# Substitutions in a minibinder against a DUF6894 domain protein

The starting design is a helical minibinder of 91 residues, modelled against a DUF6894 domain-containing protein from Sphingomonadales. Every structure and change in binding described here is computed, and none has been measured.

Target sequence, possibly one domain of the protein: MARFYFHIFNDETTIDEEGQELPDLAAAREAAVEAARELVCESVKKGHLNLDHRIEITGEGNARLMTVTFREAFTLTG

Starting binder sequence: QISSILKKPKYRKDFRGVGGAVAANLAEAEAGNTSESFKRRVRDLLRMVASKSKSVAFRRALFHLAQKVMERGSQSMLKRALEELLEIANQ

The predicted pose of the binder on its target:
């Protein structure tokens, strides 16, 4: 278990000062991917999408652990 | 207007038990309180509700609303946001 912080950089930046306990970084990544998919859906409903928007995962002491872009949260085909 | 993420059925359970606190703060906003101390209590309520969920998107929606309360929480904004939250909590 460790505490992970999810900072969201979309149309407006939202900093996570609370964090949440998760088993490991893989669990934190999956939570960020799930959130990115939800945020992508909301953006598409409003008629726009910026695939370079991202979620940054940090650990204790603001250690930068991982970045999940909206682009990598799903597969585009067509 | 609050994020549509908060209105999704899967998050309804995360508002269980908060209706009383939301209603009390709504009554205070309706009475015209826009003091900084009142705004901080609304922010703290929003953070408490966010802590009930593991969902990063749900937590983000409430953290963002809390930021807006502190940055520009007018009476009309506070009243409208709390009315919407109370409606969700009463479902």
């Amino acid at each position: 278990m460790a505490r992970f912080y999810f900072h969201i950089f979309n149309d407006e930046t939202t900093i996570d000062e609370e964090g949440q306990e998760l088993p490991d970084l893989a669990a934190a990544r999956e939570a960020a991917v799930e959130a990115a998919r939800e945020l992508v859906c909301e953006s598409v409903k409003k008629g726009h999408l910026n695939l370079d928007h991202r979620i940054e995962i940090t650990g204790e002491g603001n250690a930068r652990l991982m970045t999940v872009t909206f682009r990598e949260a799903f597969t585009l085909t067509g | 207007q609050i994020s549509s993420i908060l209105k999704k059925p899967k998050y309804r359970k995360d508002f269980r038990g908060v209706g009383g606190a939301v209603a009390a703060n709504l009554a205070e906003a309706e009475a015209g309180n826009t003091s900084e101390s009142f705004k901080r209590r609304v922010r703290d309520l929003l953070r408490m509700v966010a802590s009930k969920s593991k969902s990063v998107a749900f937590r983000r929606a409430l953290f963002h609303l809390a930021q807006k309360v502190m940055e520009r929480g007018s009476q009309s904004m506070l009243k409208r946001a709390l009315e919407e939250l109370l409606e969700i909590a009463n479902q």

The binder's fourth helix supplies much of the interface. Its Val56 rests against target Phe6, Ala31 and Ala35, and its Ala57 against target Ala35 and Glu38. Farther along, binder Arg59, Arg60, Phe63 and His64 follow an acidic stretch of the target, mostly loop, from Asn10 to Gln20. Binder Arg47 forms salt bridges with Glu17 and Glu18 of that stretch. Near the binder's amino terminus, Ser4, Ile5, Lys8, Lys10 and Tyr11 gather around Glu38 and Glu42 on a target helix.

1. Phe63Asn replaces a ring on the binder's fourth helix that lies against target Asp16 and Glu18. The predicted verdict is worse binding than the starting design, which remains the current lead. Asn63 only grazes Asp16, and binder Arg59 loses its hydrogen bond to target Gln20. The likely cause is lost packing with nothing gained in return.

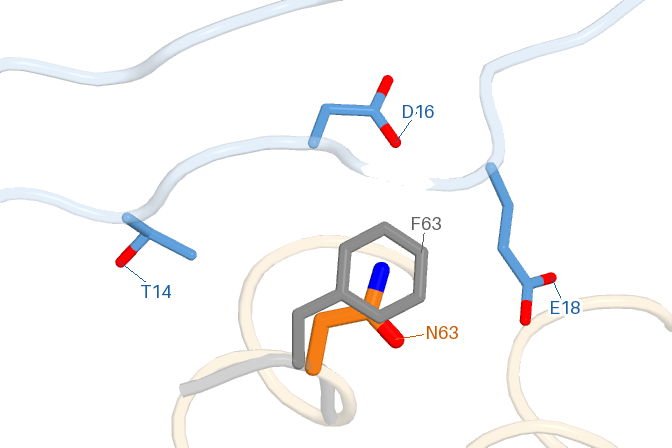
Phe63Asn is shown with the old side chain in gray, the new one in orange, and target Thr14, Asp16 and Glu18 in blue. Dashes in these pictures mark polar contacts in a single prediction; a bond that most other predictions lack is treated as absent in the text.

2. Tyr11Ile and Lys54Tyr are made together. Binder Tyr11, in the first helix, leans on and hydrogen-bonds to target Glu38, while Lys54, in a binder loop, makes a backbone hydrogen bond to target Gln20. The pair is predicted to weaken binding greatly. The variant cannot be placed reliably on the target, so its contacts offer no explanation, and neither substitution can be blamed alone.

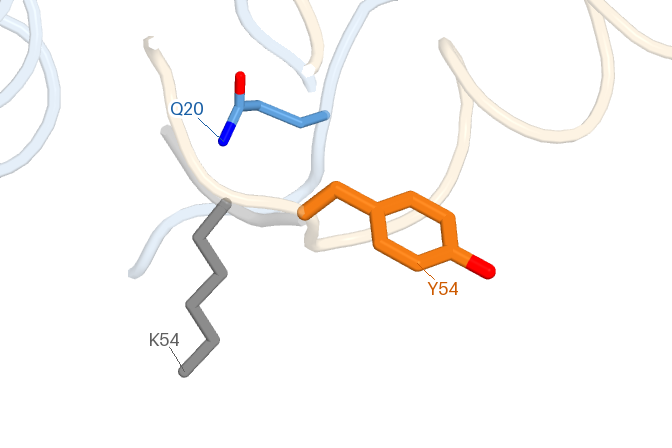
Lys54Tyr is shown near target Gln20, with the variant laid onto the earlier design's pose.

3. Val49Ile accompanies Arg60Lys. Binder Val49, in the third helix, has no lasting target contact. Binder Arg60, in the fourth, packs against target Ile8 and Thr14 and hydrogen-bonds to Asn10, Thr14 and the Glu12 backbone. In the model, the pair renders the binder stickier toward the target, and both substitutions pass into the current lead. Ile49 still makes no regular contact. Lys60 keeps the packing without the hydrogen bonds, and binder Arg59 loses its bond to target Gln20. These contacts do not explain the gain, which could come from either substitution or both.

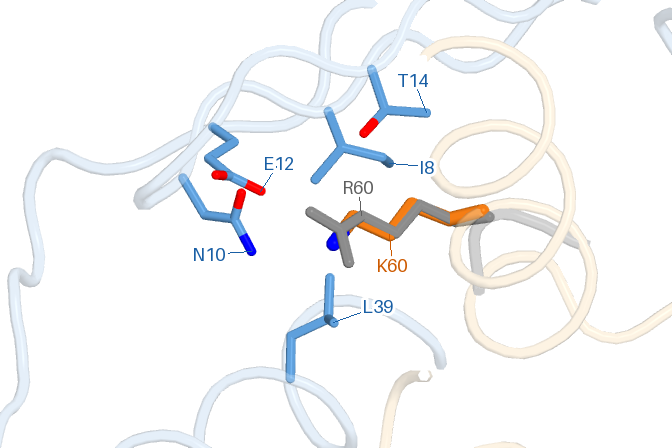
Arg60Lys is shown among target Ile8, Asn10, Glu12, Thr14 and Leu39.

4. Asp14Tyr and Gly20Glu alter the binder's first and second helices at positions that do not consistently touch the target. The computed interaction loses much strength against the current lead. Neither new residue engages the target, so the cause may be indirect, perhaps a disturbed binder fold. The two effects cannot be separated.

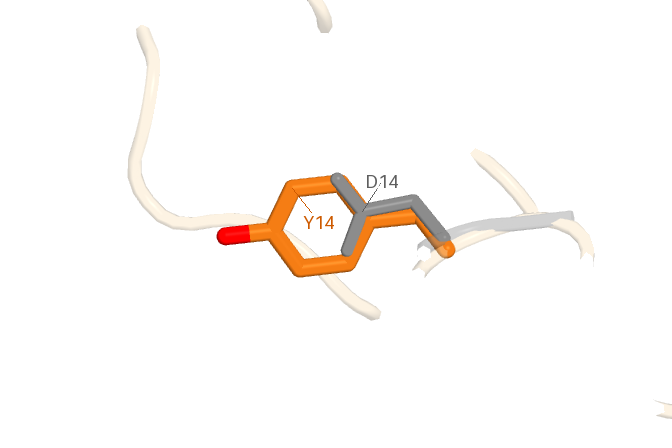
Binder Asp14Tyr is shown with no target residue close enough to draw.

5. Lys8His changes a binder loop residue that, in the current lead, forms salt bridges with target Glu38 and Glu42. Given this substitution, the model expects essentially unaltered binding, and Lys8 stays. His8 has no lasting contact, and binder Tyr11 stops packing against Glu38. However, binder Ser3 gains a hydrogen bond to Glu42, and Ser4 a backbone bond to the same residue, which may offset the losses.

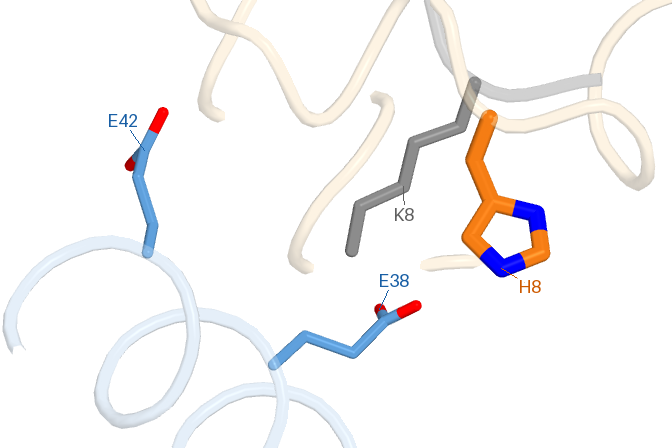
Lys8His is shown beside target Glu38 and Glu42.

6. Lys8Gly removes the same side chain, the partner of target Glu38 and Glu42. The predicted verdict is no real difference, and the current lead stands. Gly8 does not engage the target, and binder Tyr11 again loses its packing. Binder Ser3 bonds to Glu42, Ser4 trades its earlier bond for a backbone one, and Ile5 settles against Glu38. The binder's amino terminus appears to have more than one way of holding these glutamates.

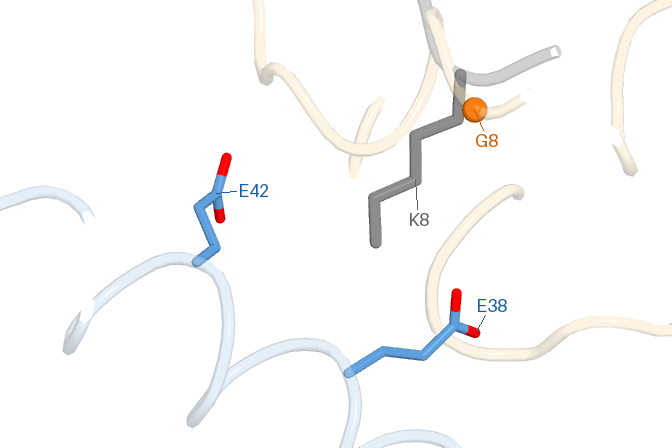
Lys8Gly is shown with target Glu38 and Glu42.

7. Lys60Phe puts an aromatic ring on the fourth helix, where the lysine lies against target Ile8 and Thr14. It is predicted to strengthen binding, and this variant becomes the current lead. Phe60 retains those contacts and also reaches target Leu39. Ile8 and Leu39 offer a nonpolar patch within an acidic surface, and a ring probably covers it more fully, without the cost of partly burying a charge.

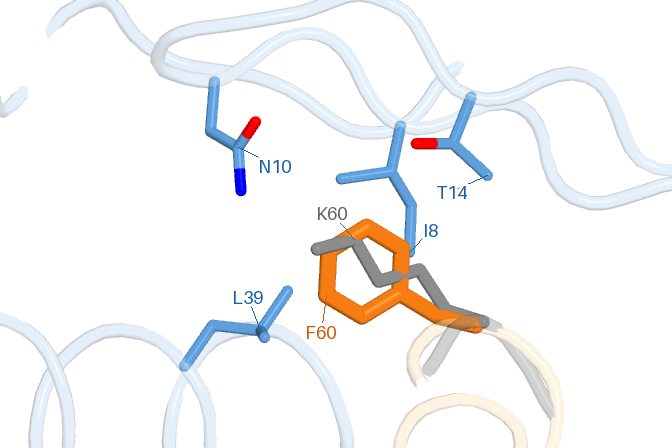
Lys60Phe is shown among target Ile8, Asn10, Thr14 and Leu39.

8. Lys54Phe is paired with Arg59Ser. Binder Lys54 makes a backbone hydrogen bond to target Gln20, while binder Arg59 rests on Gln20 and bonds to the backbone of target Gly19. As modelled, the pair renders the binder far less sticky and is set aside. Both new residues merely brush Gln20. Elsewhere, binder Lys8 loses its salt bridge to target Glu42, and binder Tyr11 lets go of target Glu38. Loosening one edge may shift the whole binder, although each substitution's share is unknown.

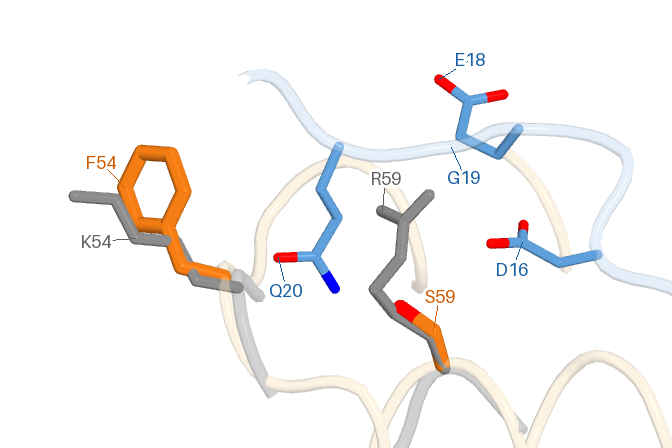
Arg59Ser and Lys54Phe are shown near target Asp16, Glu18, Gly19 and Gln20.

9. His64Asn exchanges a fourth-helix residue that hydrogen-bonds to target Glu12 and packs against Glu12 and Thr14. The predicted interaction keeps about the strength of the current lead, which is retained. Asn64 bonds to both target residues but packs only against Thr14, so the added polar contact plausibly balances the lost packing.

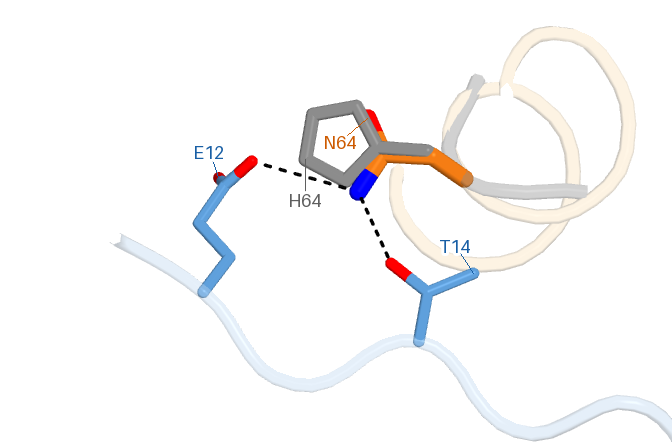
His64Asn is shown beside target Glu12 and Thr14.

10. Ile2Val shortens a residue in the binder's amino-terminal loop that has no regular target contact. The model expects about the same binding, and Ile2 stays. Val2 is equally uninvolved, which probably explains why the trimming matters so little.

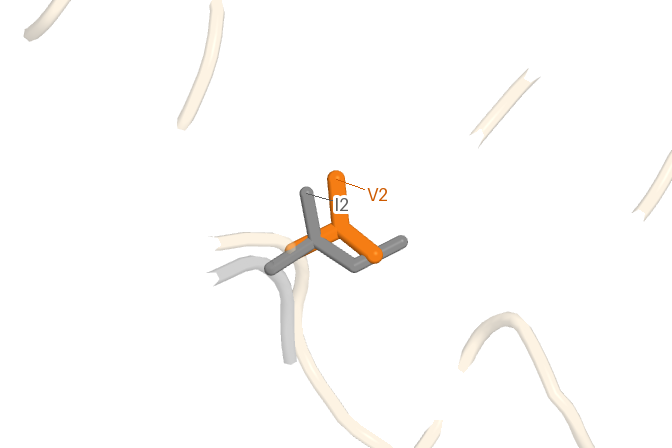
Ile2Val is shown with no target residue near enough to include.

11. Phe63Asn is now made in the lead carrying Ile49 and Phe60, where the ring still lies against target Asp16 and Glu18. The predicted verdict is no appreciable difference, and Phe63 stays. Asn63 hydrogen-bonds to Glu18. Binder Arg59 trades its bond to target Gly19 for packing, and gains a salt bridge to Asp16 and a hydrogen bond to Gln20, while binder Ala57 and His64 lose some packing. The new polar contacts may supply the compensation missing in variant 1.

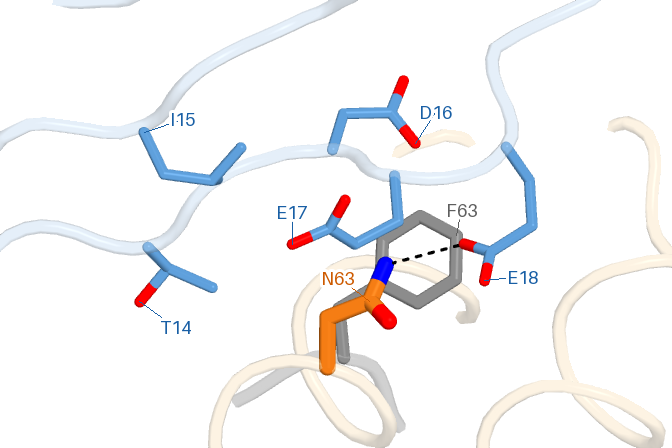
Phe63Asn is shown along target Thr14, Ile15, Asp16, Glu17 and Glu18.

12. Thr34Ile places a nonpolar side chain at a binder loop position with no lasting target contact. It is predicted to leave binding essentially unchanged and is not adopted. Ile34 finds no target partner either, so the added hydrophobicity presumably contributes nothing to the interface.

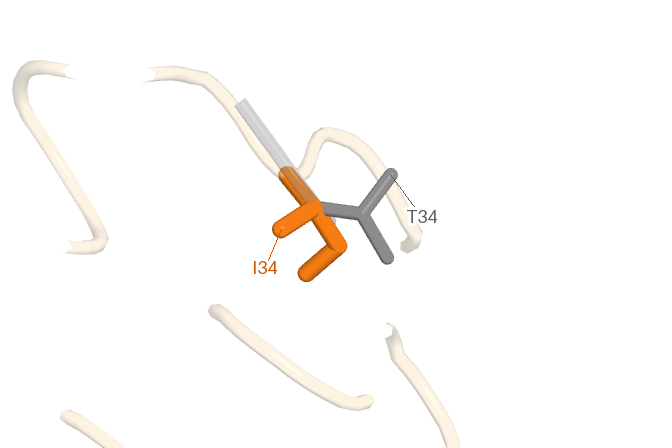
Thr34Ile is shown with no target residue within drawing range.

13. Lys8Asp is combined with His64Asn. Binder Lys8 pairs with target Glu38 and Glu42 and lies against Glu38, while binder His64 contacts target Glu12 and Thr14. In the model, the binder becomes neither noticeably more nor less sticky, and the current lead stands. Asn64 behaves as in variant 9. Asp8 brings a like charge close to Glu38, and binder Tyr11 loses its packing there. Binder Ser3 and Ser4 again gain bonds to Glu42, which may cushion even this charge reversal.

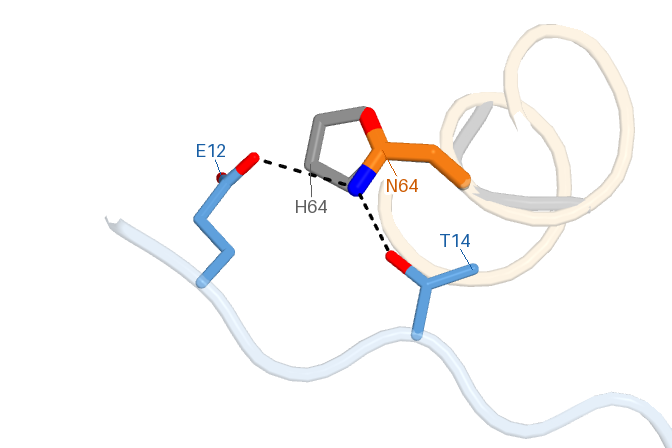
His64Asn is shown with target Glu12 and Thr14.

14. Gln67His replaces a fourth-helix residue that, in the current lead, rests on target Thr14 and hydrogen-bonds to the backbone of Thr13 and Ile15. The computed interaction loses strength, so Gln67 stays. His67 holds no lasting contact, and binder His64 comes away from Thr14. Glutamine's flexible amide can both donate and accept hydrogen bonds along an exposed backbone, and the stiffer ring probably cannot match that geometry.

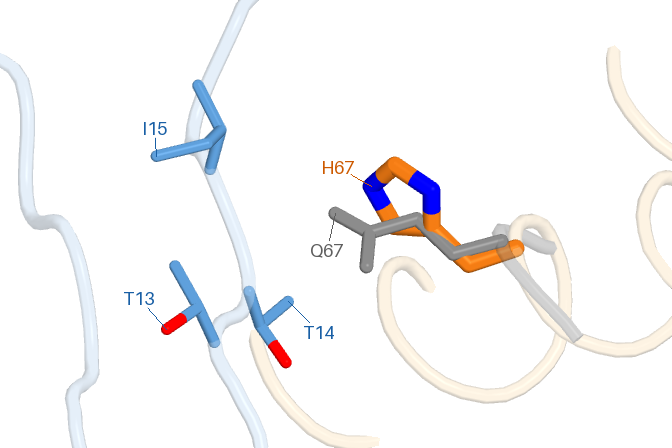
Gln67His is shown beside target Thr13, Thr14 and Ile15.

15. Lys54Phe is paired with Phe63Leu. The binder's lysine makes a backbone bond to target Gln20, and its phenylalanine covers target Asp16 and Glu18. Given both substitutions, the model expects diminished binding, and neither is kept. Phe54 preserves the backbone bond, but Leu63 packs only against Asp16. Binder Arg59 gains contacts with target Asp16, Gly19 and Gln20, as in variant 11, yet here position 63 has no hold on Glu18. That loss may be responsible, as may the removal of a positive charge near an acidic target.

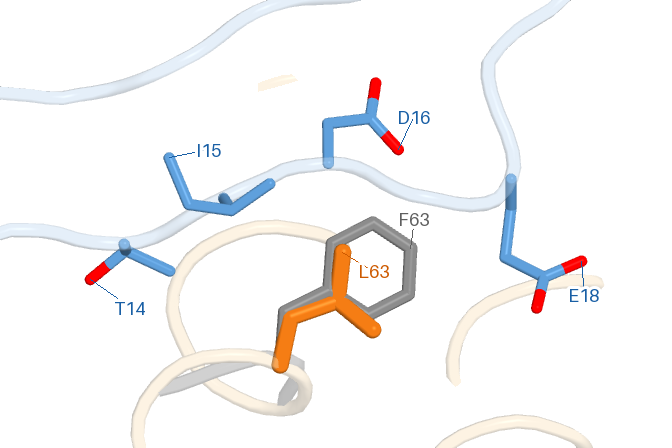
Phe63Leu is shown near target Thr14, Ile15, Asp16 and Glu18.

16. Tyr11Thr shortens the first-helix residue that leans on and hydrogen-bonds to target Glu38. It is predicted to weaken binding, and Tyr11 stays. Thr11 makes no regular contact, probably because it is too short to reach Glu38. New packing between binder Arg47 and target Glu18 apparently does not make up the difference.

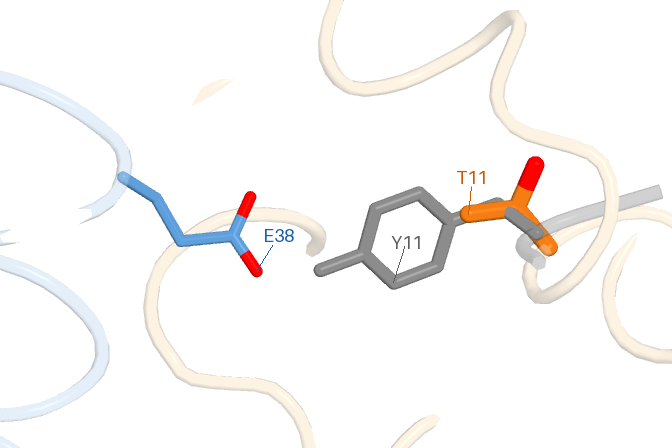
Tyr11Thr is shown near target Glu38.

The best design overall is variant 7, which differs from the start by Val49Ile and Arg60Phe. It is predicted to bind far better than the starting design, and its confidently modelled interface also includes a salt bridge from binder Arg72 to target Glu12.

Final binder sequence: QISSILKKPKYRKDFRGVGGAVAANLAEAEAGNTSESFKRRVRDLLRMIASKSKSVAFRFALFHLAQKVMERGSQSMLKRALEELLEIANQ

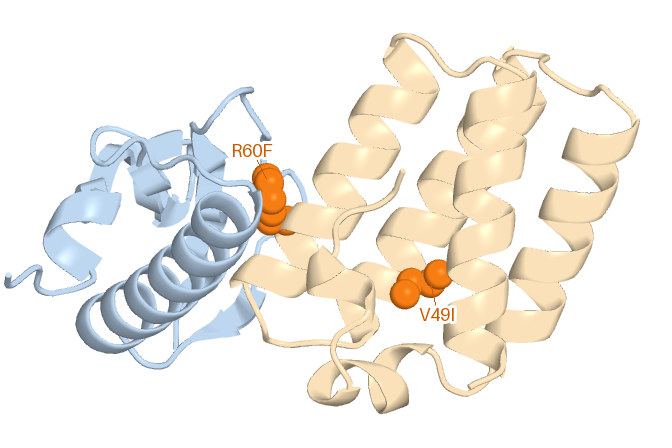
The final complex is shown with the target in pale blue, the binder in pale orange, and the changed side chains, Ile49 and Phe60, as orange spheres.

For this target, the predictions favor a nonpolar center bordered by polar and positively charged groups. At the center, binder position 60 does best, among the residues tried, with phenylalanine against target Ile8, Thr14 and Leu39, alongside the binder's small Val56 and Ala57. Along the target's acidic loop, they favor glutamine at binder position 67 for backbone hydrogen bonds and a residue at 63 that keeps hold of target Glu18, while histidine or asparagine serves at 64. Tyrosine is preferred at binder position 11, where it reaches target Glu38. Binder Lys10, Arg47 and Arg72 supply salt bridges whose importance is untested, whereas positions 2, 8 and 34 tolerate the substitutions tried. The predictions argue against shortening binder Tyr11, placing histidine at 67, combining Asp14Tyr with Gly20Glu, and pairing an aromatic residue at 54 with the loss of Tyr11, Arg59 or Phe63.